The target is a replication protein from Enterobacterales. Its binding site combines a short strand, nearby helices and several loops, and the binder is a helical miniprotein of 75 residues.

Target sequence: MASWLDKARDNMLRYSSGQAWPAVMKEWSVTGGFIDSHSINKTCELCDNEGLRYQFQITNVLTHYSLWVGSTCINKFVPVFVGGRELLGEEKEAEVRKIMAAARATSRQERAKSVLAQLKIKAPDRFSDPKWVANLDVGYSASQLKMIAVLCKSHRITFNSGDFKINTRKANVVDQIRLLEPWQYFNMRDAIPKSRHKQFDAWFAAKRTK

Starting binder: SLNAIMRYLYQGRYLYRRGEVNLRNAIRLLRTLRAQLREVRAMPPTRMTREAIRLIRELRRMAERVIRRARRAQQ

A model of the two together, with the target as the first chain:
């Protein structure tokens, strides 16, 4: 107990303007900044807890230092204000979950926009159509995401399928998914809503035995 | 985002009202407020963007008072 709480306290004090614990906690705010390392190799810069995949940015309103931290430290140490009122307890935790979900969504969208911008430069005949950017909000077909993945590989553009959405509400898109090879499906699985994973995984488990 | 700006502004006001802002921090705050004002003005006008602009102006006045007082004490 003492070591991780003491580390968080010491790190907050180090980068804060005030000298009094716990008053310095009020200097820190959640910015919405977000990193997904796609591994479990990151450390919380408050408590030094290892094994993080997701880091969220906090900034000190007075000193402007920024730290990359896990959600547990945000819930314990970082105030959240809405409408001029500091949220507490379960209301705070719910708001923190919303902030983090929004930060993850924004980060995915910015990375996807960057991929599309690079593809427009590298393959303008295919990617100048405004539908490619518009489909960030609406969702892609499986065939469209396949084309993005192939051209990203061909042009050595960093690509994560989880940064994109497939619109599985459309029957023709579901049909496209069913016709994929197993390796194609699993490469784009992160773009498919989790609610569909059980059903679709079963389709491709049967195909693997053949 | 506007929600992140609003969180910053409410928190800054809280700290300022408690007398927690020194000269160095006041100067830094003015730079941040200038950047936030540019960002908010680029957004569609809403009740929330008007509130953000009001808070930015309030905090700017408070920071300027800290700077004036520190400069007089130096003279």
């Amino acid at each position: 107990m003492a070591s991780w709480l003491d580390k968080a306290r010491d790190n907050m004090l180090r980068y804060s303007s005030g000298q009094a614990w716990p008053a310095v906690m009020k200097e820190w705010s959640v910015t919405g900044g977000f990193i997904d390392s796609h591994s479990i190799n990151k450390t919380c810069e408050l408590c030094d807890n290892e094994g993080l995949r997701y880091q969220f940015q906090i900034t000190n309103v007075l000193t402007h230092y920024s730290l990359w931290v896990g959600s547990t430290c945000i819930n314990k140490f970082v105030p959240v204000f809405v409408g001029g009122r500091e949220l507490l307890g379960e209301e705070k935790e719910a708001e923190v979950r919303k902030i983090m979900a929004a930060a993850r969504a924004t980060s995915r969208q910015e990375r996807a926009k960057s991929v599309l911008a690079q593809l427009k430069i590298k393959a303008p005949d295919r990617f100048s159509d405004p539908k490619w950017v518009a489909n960030l909000d609406v969702g892609y077909s499986a065939s469209q995401l396949k084309m993005i993945a192939v051209l990203c590989k061909s042009h050595r553009i960093t690509f994560n399928s989880g940064d994109f959405k497939i619109n599985t509400r459309k029957a023709n898109v579901v049909d496209q998914i069913r016709l994929l090879e197993p390796w194609q499906y699993f490469n784009m699985r992160d773009a498919i809503p989790k609610s569909r994973h059980k059903q679709f995984d079963a389709w491709f488990a049967a195909k693997r035995t053949k | 985002s506007l929600n992140a700006i609003m969180r910053y502004l409410y928190q800054g006001r809280y700290l300022y009202r408690r007398g927690e802002v020194n000269l160095r921090n006041a100067i830094r705050l003015l730079r941040t407020l200038r950047a936030q004002l540019r960002e908010v003005r680029a957004m569609p006008p809403t009740r929330m963007t008007r509130e953000a602009i009001r808070l930015i102006r309030e905090l700017r006045r408070m920071a300027e008072r800290v700077i004036r007082r520190a400069r007089r004490a130096q003279q």

Every structure and binding change described here is a computational prediction, not a measurement. Mutations are always in the binder, and each mutant builds on the running best.

## Mutant 1: Tyr14→Met

Tyr14, in the binder's first helix, rests against the target's Lys26. In silico, Tyr14→Met should lower affinity. No reliable bound structure emerges, but a flexible methionine may cover the lysine less well than a flat ring.

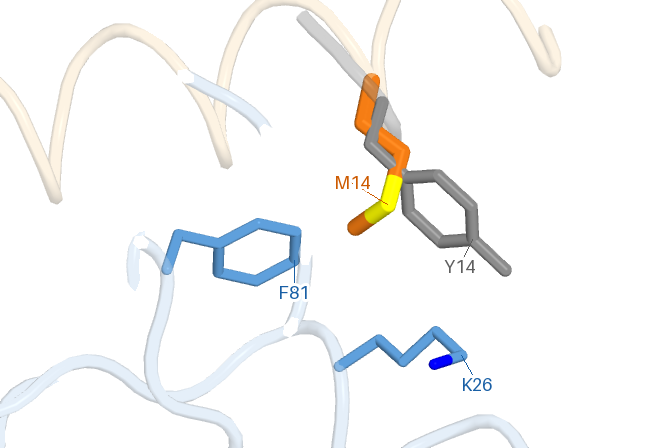
Tyr14→Met beside target Lys26 and Phe81, with the old side chain gray, the new one orange and target residues blue. Here and below, any dashes link polar atoms that lie close in one sampled model; a bond that most other predictions lack is treated as absent in the text.

## Mutant 2: Tyr10→Phe

Tyr10, a turn earlier, lies against target Phe81, Gly83 and Gly84. The predicted status of Tyr10→Phe is greatly diminished affinity. The binder's placement becomes uncertain. Only a hydroxyl is removed, suggesting that this loop prefers a ring with a polar group.

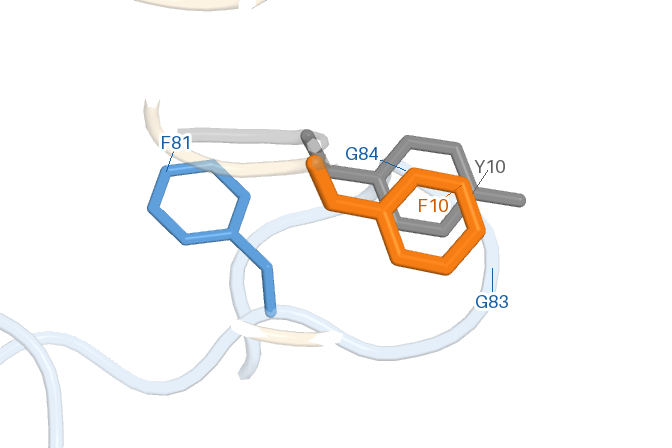
Tyr10→Phe with target Phe81, Gly83 and Gly84.

## Mutant 3: Gly12→Ala/Glu20→Arg

Gly12 in the first helix grazes target Val61, and Glu20 in the following loop grazes Leu62. Swapping in alanine and arginine is expected to make a stronger binder, and both are carried forward.

Arg20 forms a salt bridge with target Glu27, lies against Ala23 and hydrogen-bonds to its backbone. Ala12 gains no contacts, though alanine generally steadies a helix. Either mutation, or both, could be responsible.

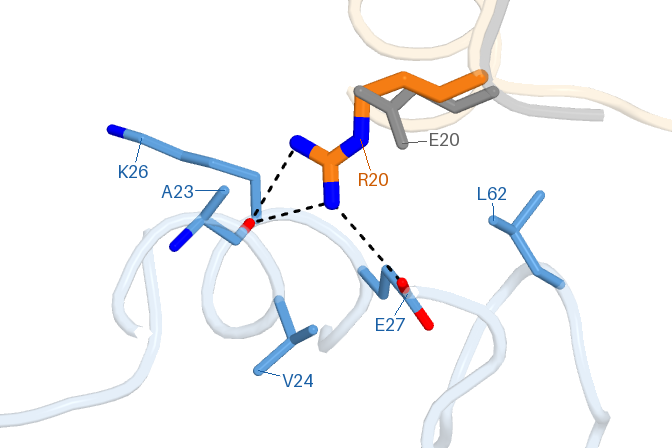
Glu20→Arg with target Ala23, Val24, Lys26, Glu27 and Leu62.

## Mutant 4: Ala12→Gly/Asn22→Tyr

Ala12 just reaches target Val61, and the loop residue Asn22 brushes target Ser17. The model suggests that this pair leaves affinity far lower than before. It finds no convincing complex. Glycine may loosen the helix, or tyrosine may crowd the loop.

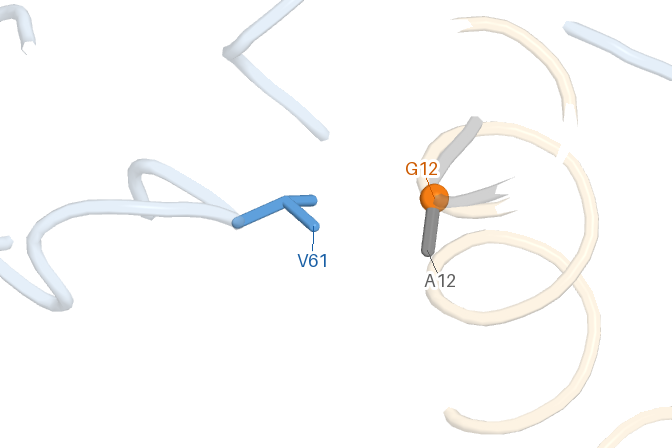
Ala12→Gly beside target Val61.

## Mutant 5: Tyr8→Glu/Leu15→Arg

In the first helix, Tyr8 touches target Val61 and hydrogen-bonds to its backbone and to His64, while Leu15 sits against Lys26, Glu27 and Leu62. With both mutations present, the binder's predicted hold loosens sharply. The new contacts are uncertain, but putting charges beside the nonpolar Val61 and Leu62 is plausibly costly.

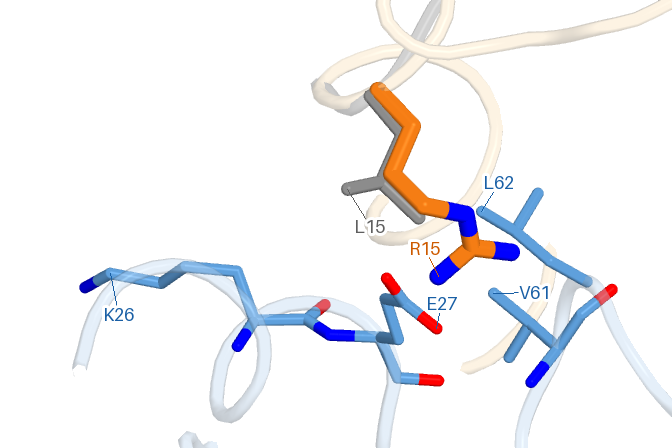
Leu15→Arg overlaid on the earlier design's pose, with target Lys26, Glu27, Val61 and Leu62.

## Mutant 6: Tyr16→Phe

Tyr16, late in the first helix, makes no lasting contact with the target. In the Tyr16→Phe variant, the modelled interaction is strengthened, making this the running best. Phe16 makes no lasting contact either, although binder Leu15 regains a contact with target Val61. The effect may be indirect, as the contacts do not fully explain it.

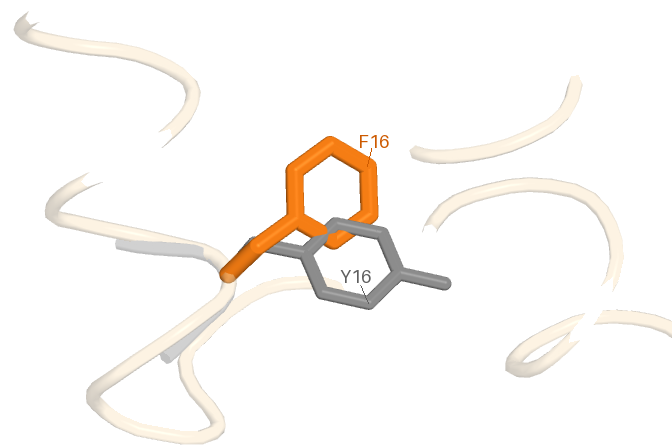
Tyr16→Phe, with no target residue near enough to draw.

## Mutant 7: Arg20→Glu/Leu29→Arg

Arg20 engages target Ala23 and Glu27, while Leu29 in the second helix skims Val61 and Leu62. In silico, these mutations should lower affinity substantially. No dependable pose results. Glu20 may repel the target's Glu27, and Arg29 brings charge near a hydrophobic patch, so either could hurt.

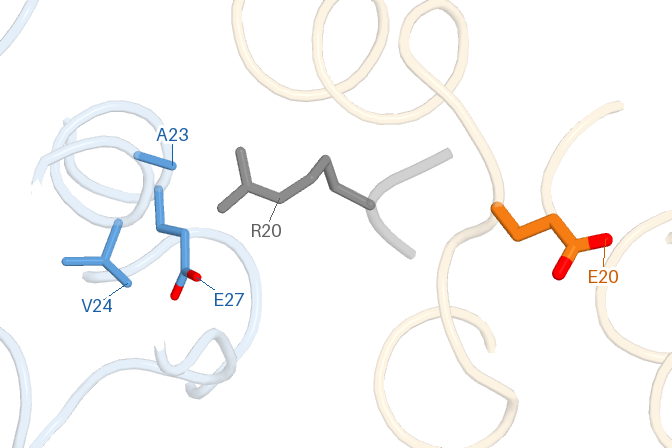
Arg20→Glu overlaid on the earlier design's pose, with target Ala23, Val24 and Glu27.

## Mutant 8: Leu15→Phe/Asn22→Ser

Leu15 nestles among target Lys26, Glu27, Val61 and Leu62, and Asn22 lightly touches Ser17. Computed affinity for this pair is much diminished versus the running best.

Phe15 misses Val61, and Ser22 has no stable contact. Binder Tyr14 also loses a contact with target Phe81, and Arg20 stops resting on Ala23. The larger ring may push its neighbors away, though its effect is not isolated.

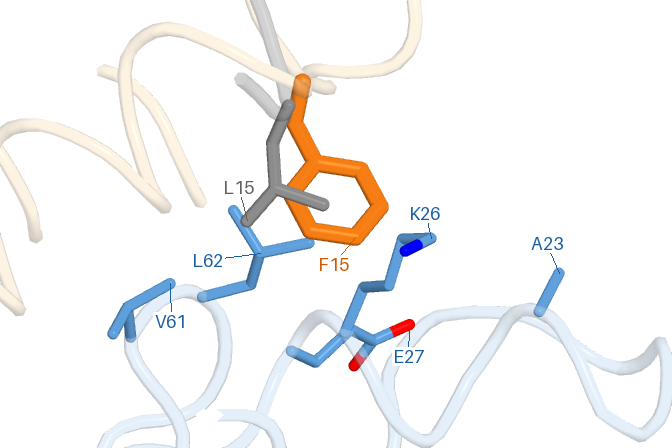
Leu15→Phe with target Ala23, Lys26, Glu27, Val61 and Leu62.

## Mutant 9: Gln11→Phe

Gln11, midway along the first helix, hydrogen-bonds to target Ser29 and the backbone of Lys26 and Trp28, and touches Phe81. Swapping in phenylalanine is predicted to leave a far weaker binder. The complex cannot be placed with confidence, perhaps because a rigid ring is too bulky here.

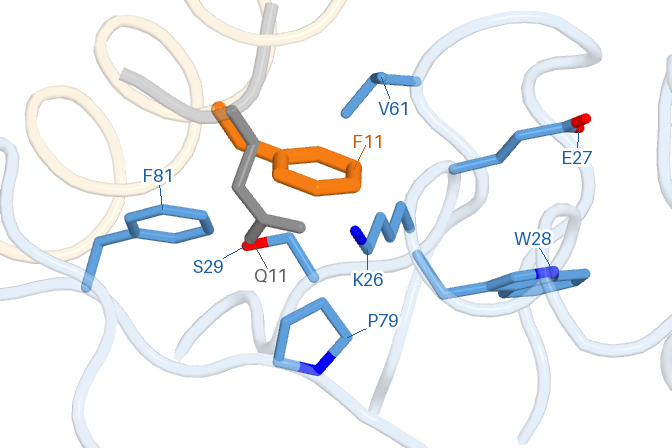
Gln11→Phe with target residues including Lys26, Trp28, Ser29 and Phe81.

## Mutant 10: Tyr14→Arg/Arg20→Lys

Tyr14 lies against target Lys26 and Phe81, and Arg20 holds Ala23 and Glu27. The model suggests that these mutations leave affinity much lower.

Arg14 keeps Phe81 and gains a salt bridge to target Glu86, but sits near the likewise positive Lys26. Lys20 loses the arginine's contacts and only brushes Leu62. Repulsion and lost contacts probably outweigh the new bridge.

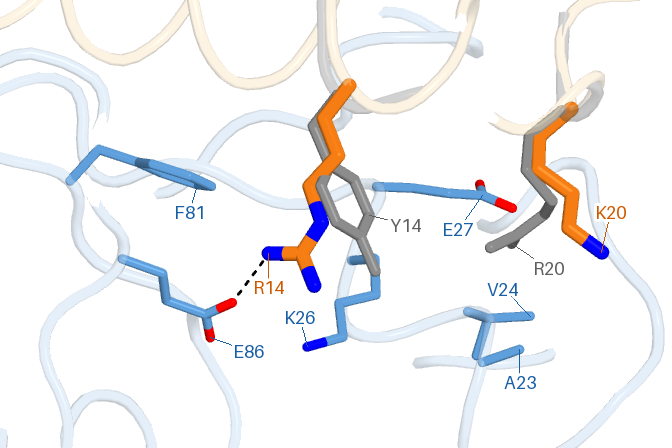
Tyr14→Arg/Arg20→Lys with target Ala23, Val24, Lys26, Glu27, Phe81 and Glu86.

## Mutant 11: Thr32→Val

Thr32, in the second helix, hydrogen-bonds to target His64. Provided Thr32→Val is present, the binder's hold is expected to tighten, and the mutation joins the running best. The similarly sized valine packs against His64. It likely helps because a methyl group gives up surrounding water more cheaply than a hydroxyl.

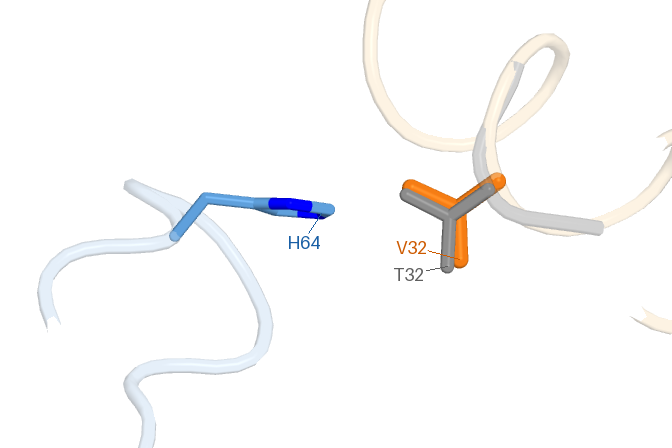
Thr32→Val beside target His64.

## Mutant 12: Gln11→Leu

Gln11 makes its hydrogen bonds to target Lys26, Trp28 and Ser29. In the Gln11→Leu variant, the predicted interaction is about preserved, and glutamine stays.

Leu11 packs against target residues 26 to 29, Val61, Pro79 and Phe81, while binder Leu15 loses Lys26. Packing apparently compensates for the hydrogen bonds, which points to shape as phenylalanine's problem.

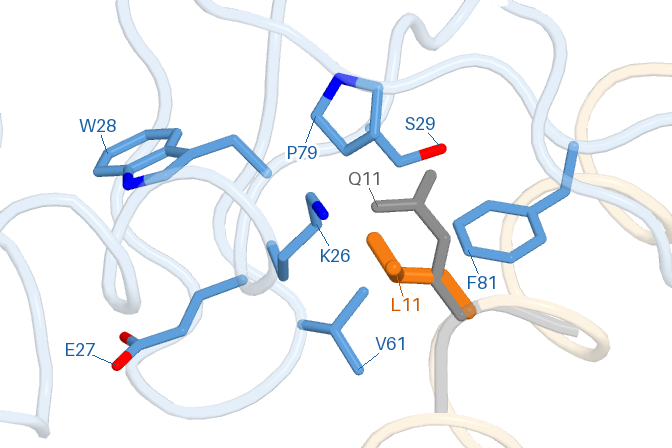
Gln11→Leu with target Lys26, Glu27, Trp28, Ser29, Val61, Pro79 and Phe81.

## Mutant 13: Tyr10→His/Asn25→Ser

Tyr10 covers target Phe81, Gly83 and Gly84, while Asn25 in the second helix hydrogen-bonds to Ser17 and touches Leu62. In silico, this pair should not appreciably alter affinity, and it is not kept.

His10 touches Phe81 and Gly84 and hydrogen-bonds to the latter's backbone. Ser25 bonds to the backbone of Leu62, a residue that binder Val21 now also touches. The new contacts seem to offset the lost ones.

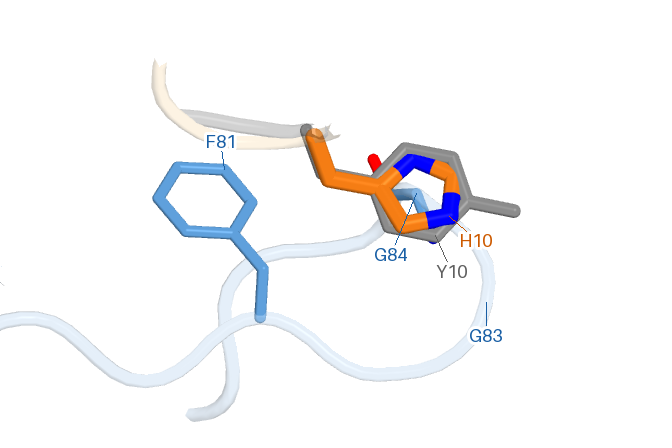
Tyr10→His with target Phe81, Gly83 and Gly84.

## Mutant 14: Arg7→Leu/Leu15→Asp

Arg7, in the first helix, hydrogen-bonds to the backbone of target Val30 and leans on Ile99. Leu15 contacts Lys26, Glu27, Val61 and Leu62. The pair's predicted status is severely diminished affinity. No trustworthy pose emerges, but leucine cannot make arginine's hydrogen bond, and aspartate may repel Glu27.

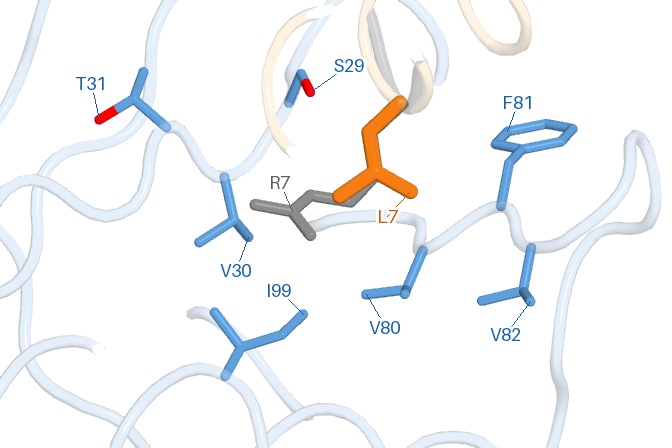
Arg7→Leu overlaid on the earlier design's pose, with target residues including Val30, Phe81 and Ile99.

## Mutant 15: Tyr10→His

Tyr10, against target Phe81, Gly83 and Gly84, now changes alone. Swapping in histidine is expected to leave an about equally good binder, so tyrosine stays. His10 contacts only the two glycines here. That histidine is tolerated where phenylalanine is not fits a preference for a polar ring, though no hydrogen bond appears here to explain it.

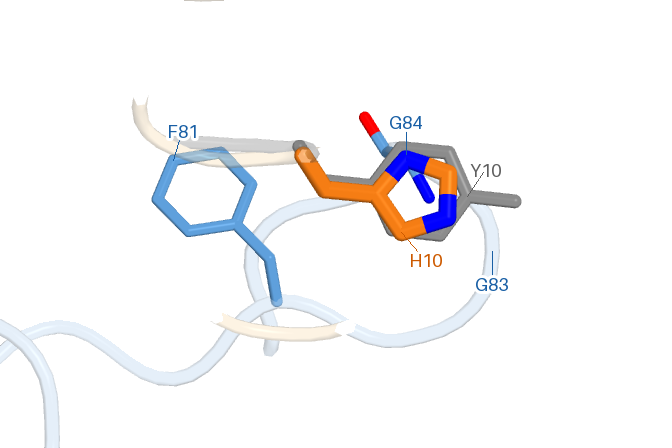
Tyr10→His beside target Phe81, Gly83 and Gly84.

## Mutant 16: Gln11→Phe

Gln11 still bonds to target Lys26, Trp28 and Ser29, now in a binder carrying Val32. The model suggests that Gln11→Phe again leaves affinity far lower. Once more no credible complex forms, consistent with a ring that does not fit.

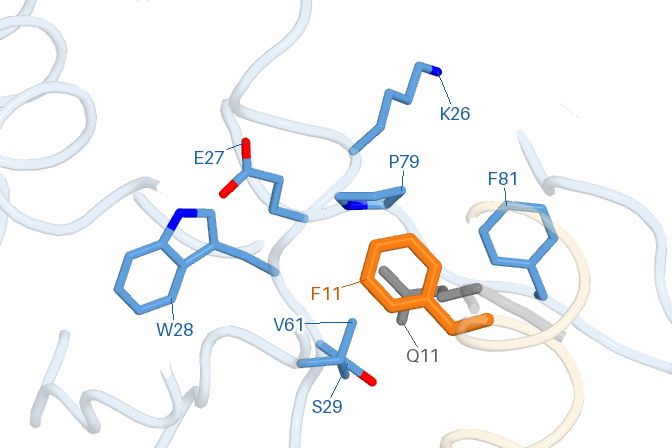
Gln11→Phe among target residues including Lys26, Trp28, Ser29 and Phe81.

## What the target wants

The best design carries Gly12→Ala/Tyr16→Phe/Glu20→Arg/Thr32→Val. It is predicted to bind far better than the start, with a confidently modelled interface.

Final binder: SLNAIMRYLYQARYLFRRGRVNLRNAIRLLRVLRAQLREVRAMPPTRMTREAIRLIRELRRMAERVIRRARRAQQ

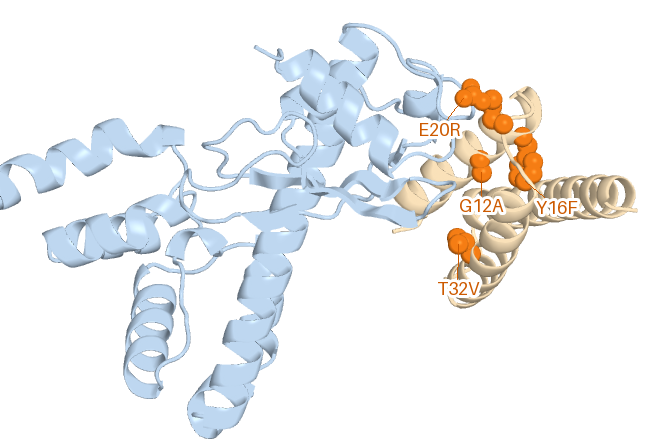
The final complex, with the target pale blue, the binder pale orange and side chains that differ from the start as orange spheres.

The binder's first helix carries most of the interface, through Arg7, Tyr8, Tyr10, Gln11, Tyr14 and Leu15. The predictions favor a polar ring at position 10, glutamine or leucine at 11, and tyrosine at 14. They also favor keeping Arg7, Tyr8 and Leu15, although these are changed only in double mutants.

On the second helix, Asn25 and Arg28 contact the target loop and strand spanning Leu62 to His64, and valine is preferred to threonine at 32. Phenylalanine is favored at 16, outside the contact surface. Ala12 and Arg20 are favored as a pair, but in the final model Arg20 only rests on target Ala23, so its salt bridge may not be essential.

The predictions argue against phenylalanine at 10 or 11 and methionine at 14. More tentatively, the double mutants warn against charge or extra bulk at 15, charges beside target Val61 and Leu62, and like charges facing target Lys26 or Glu27.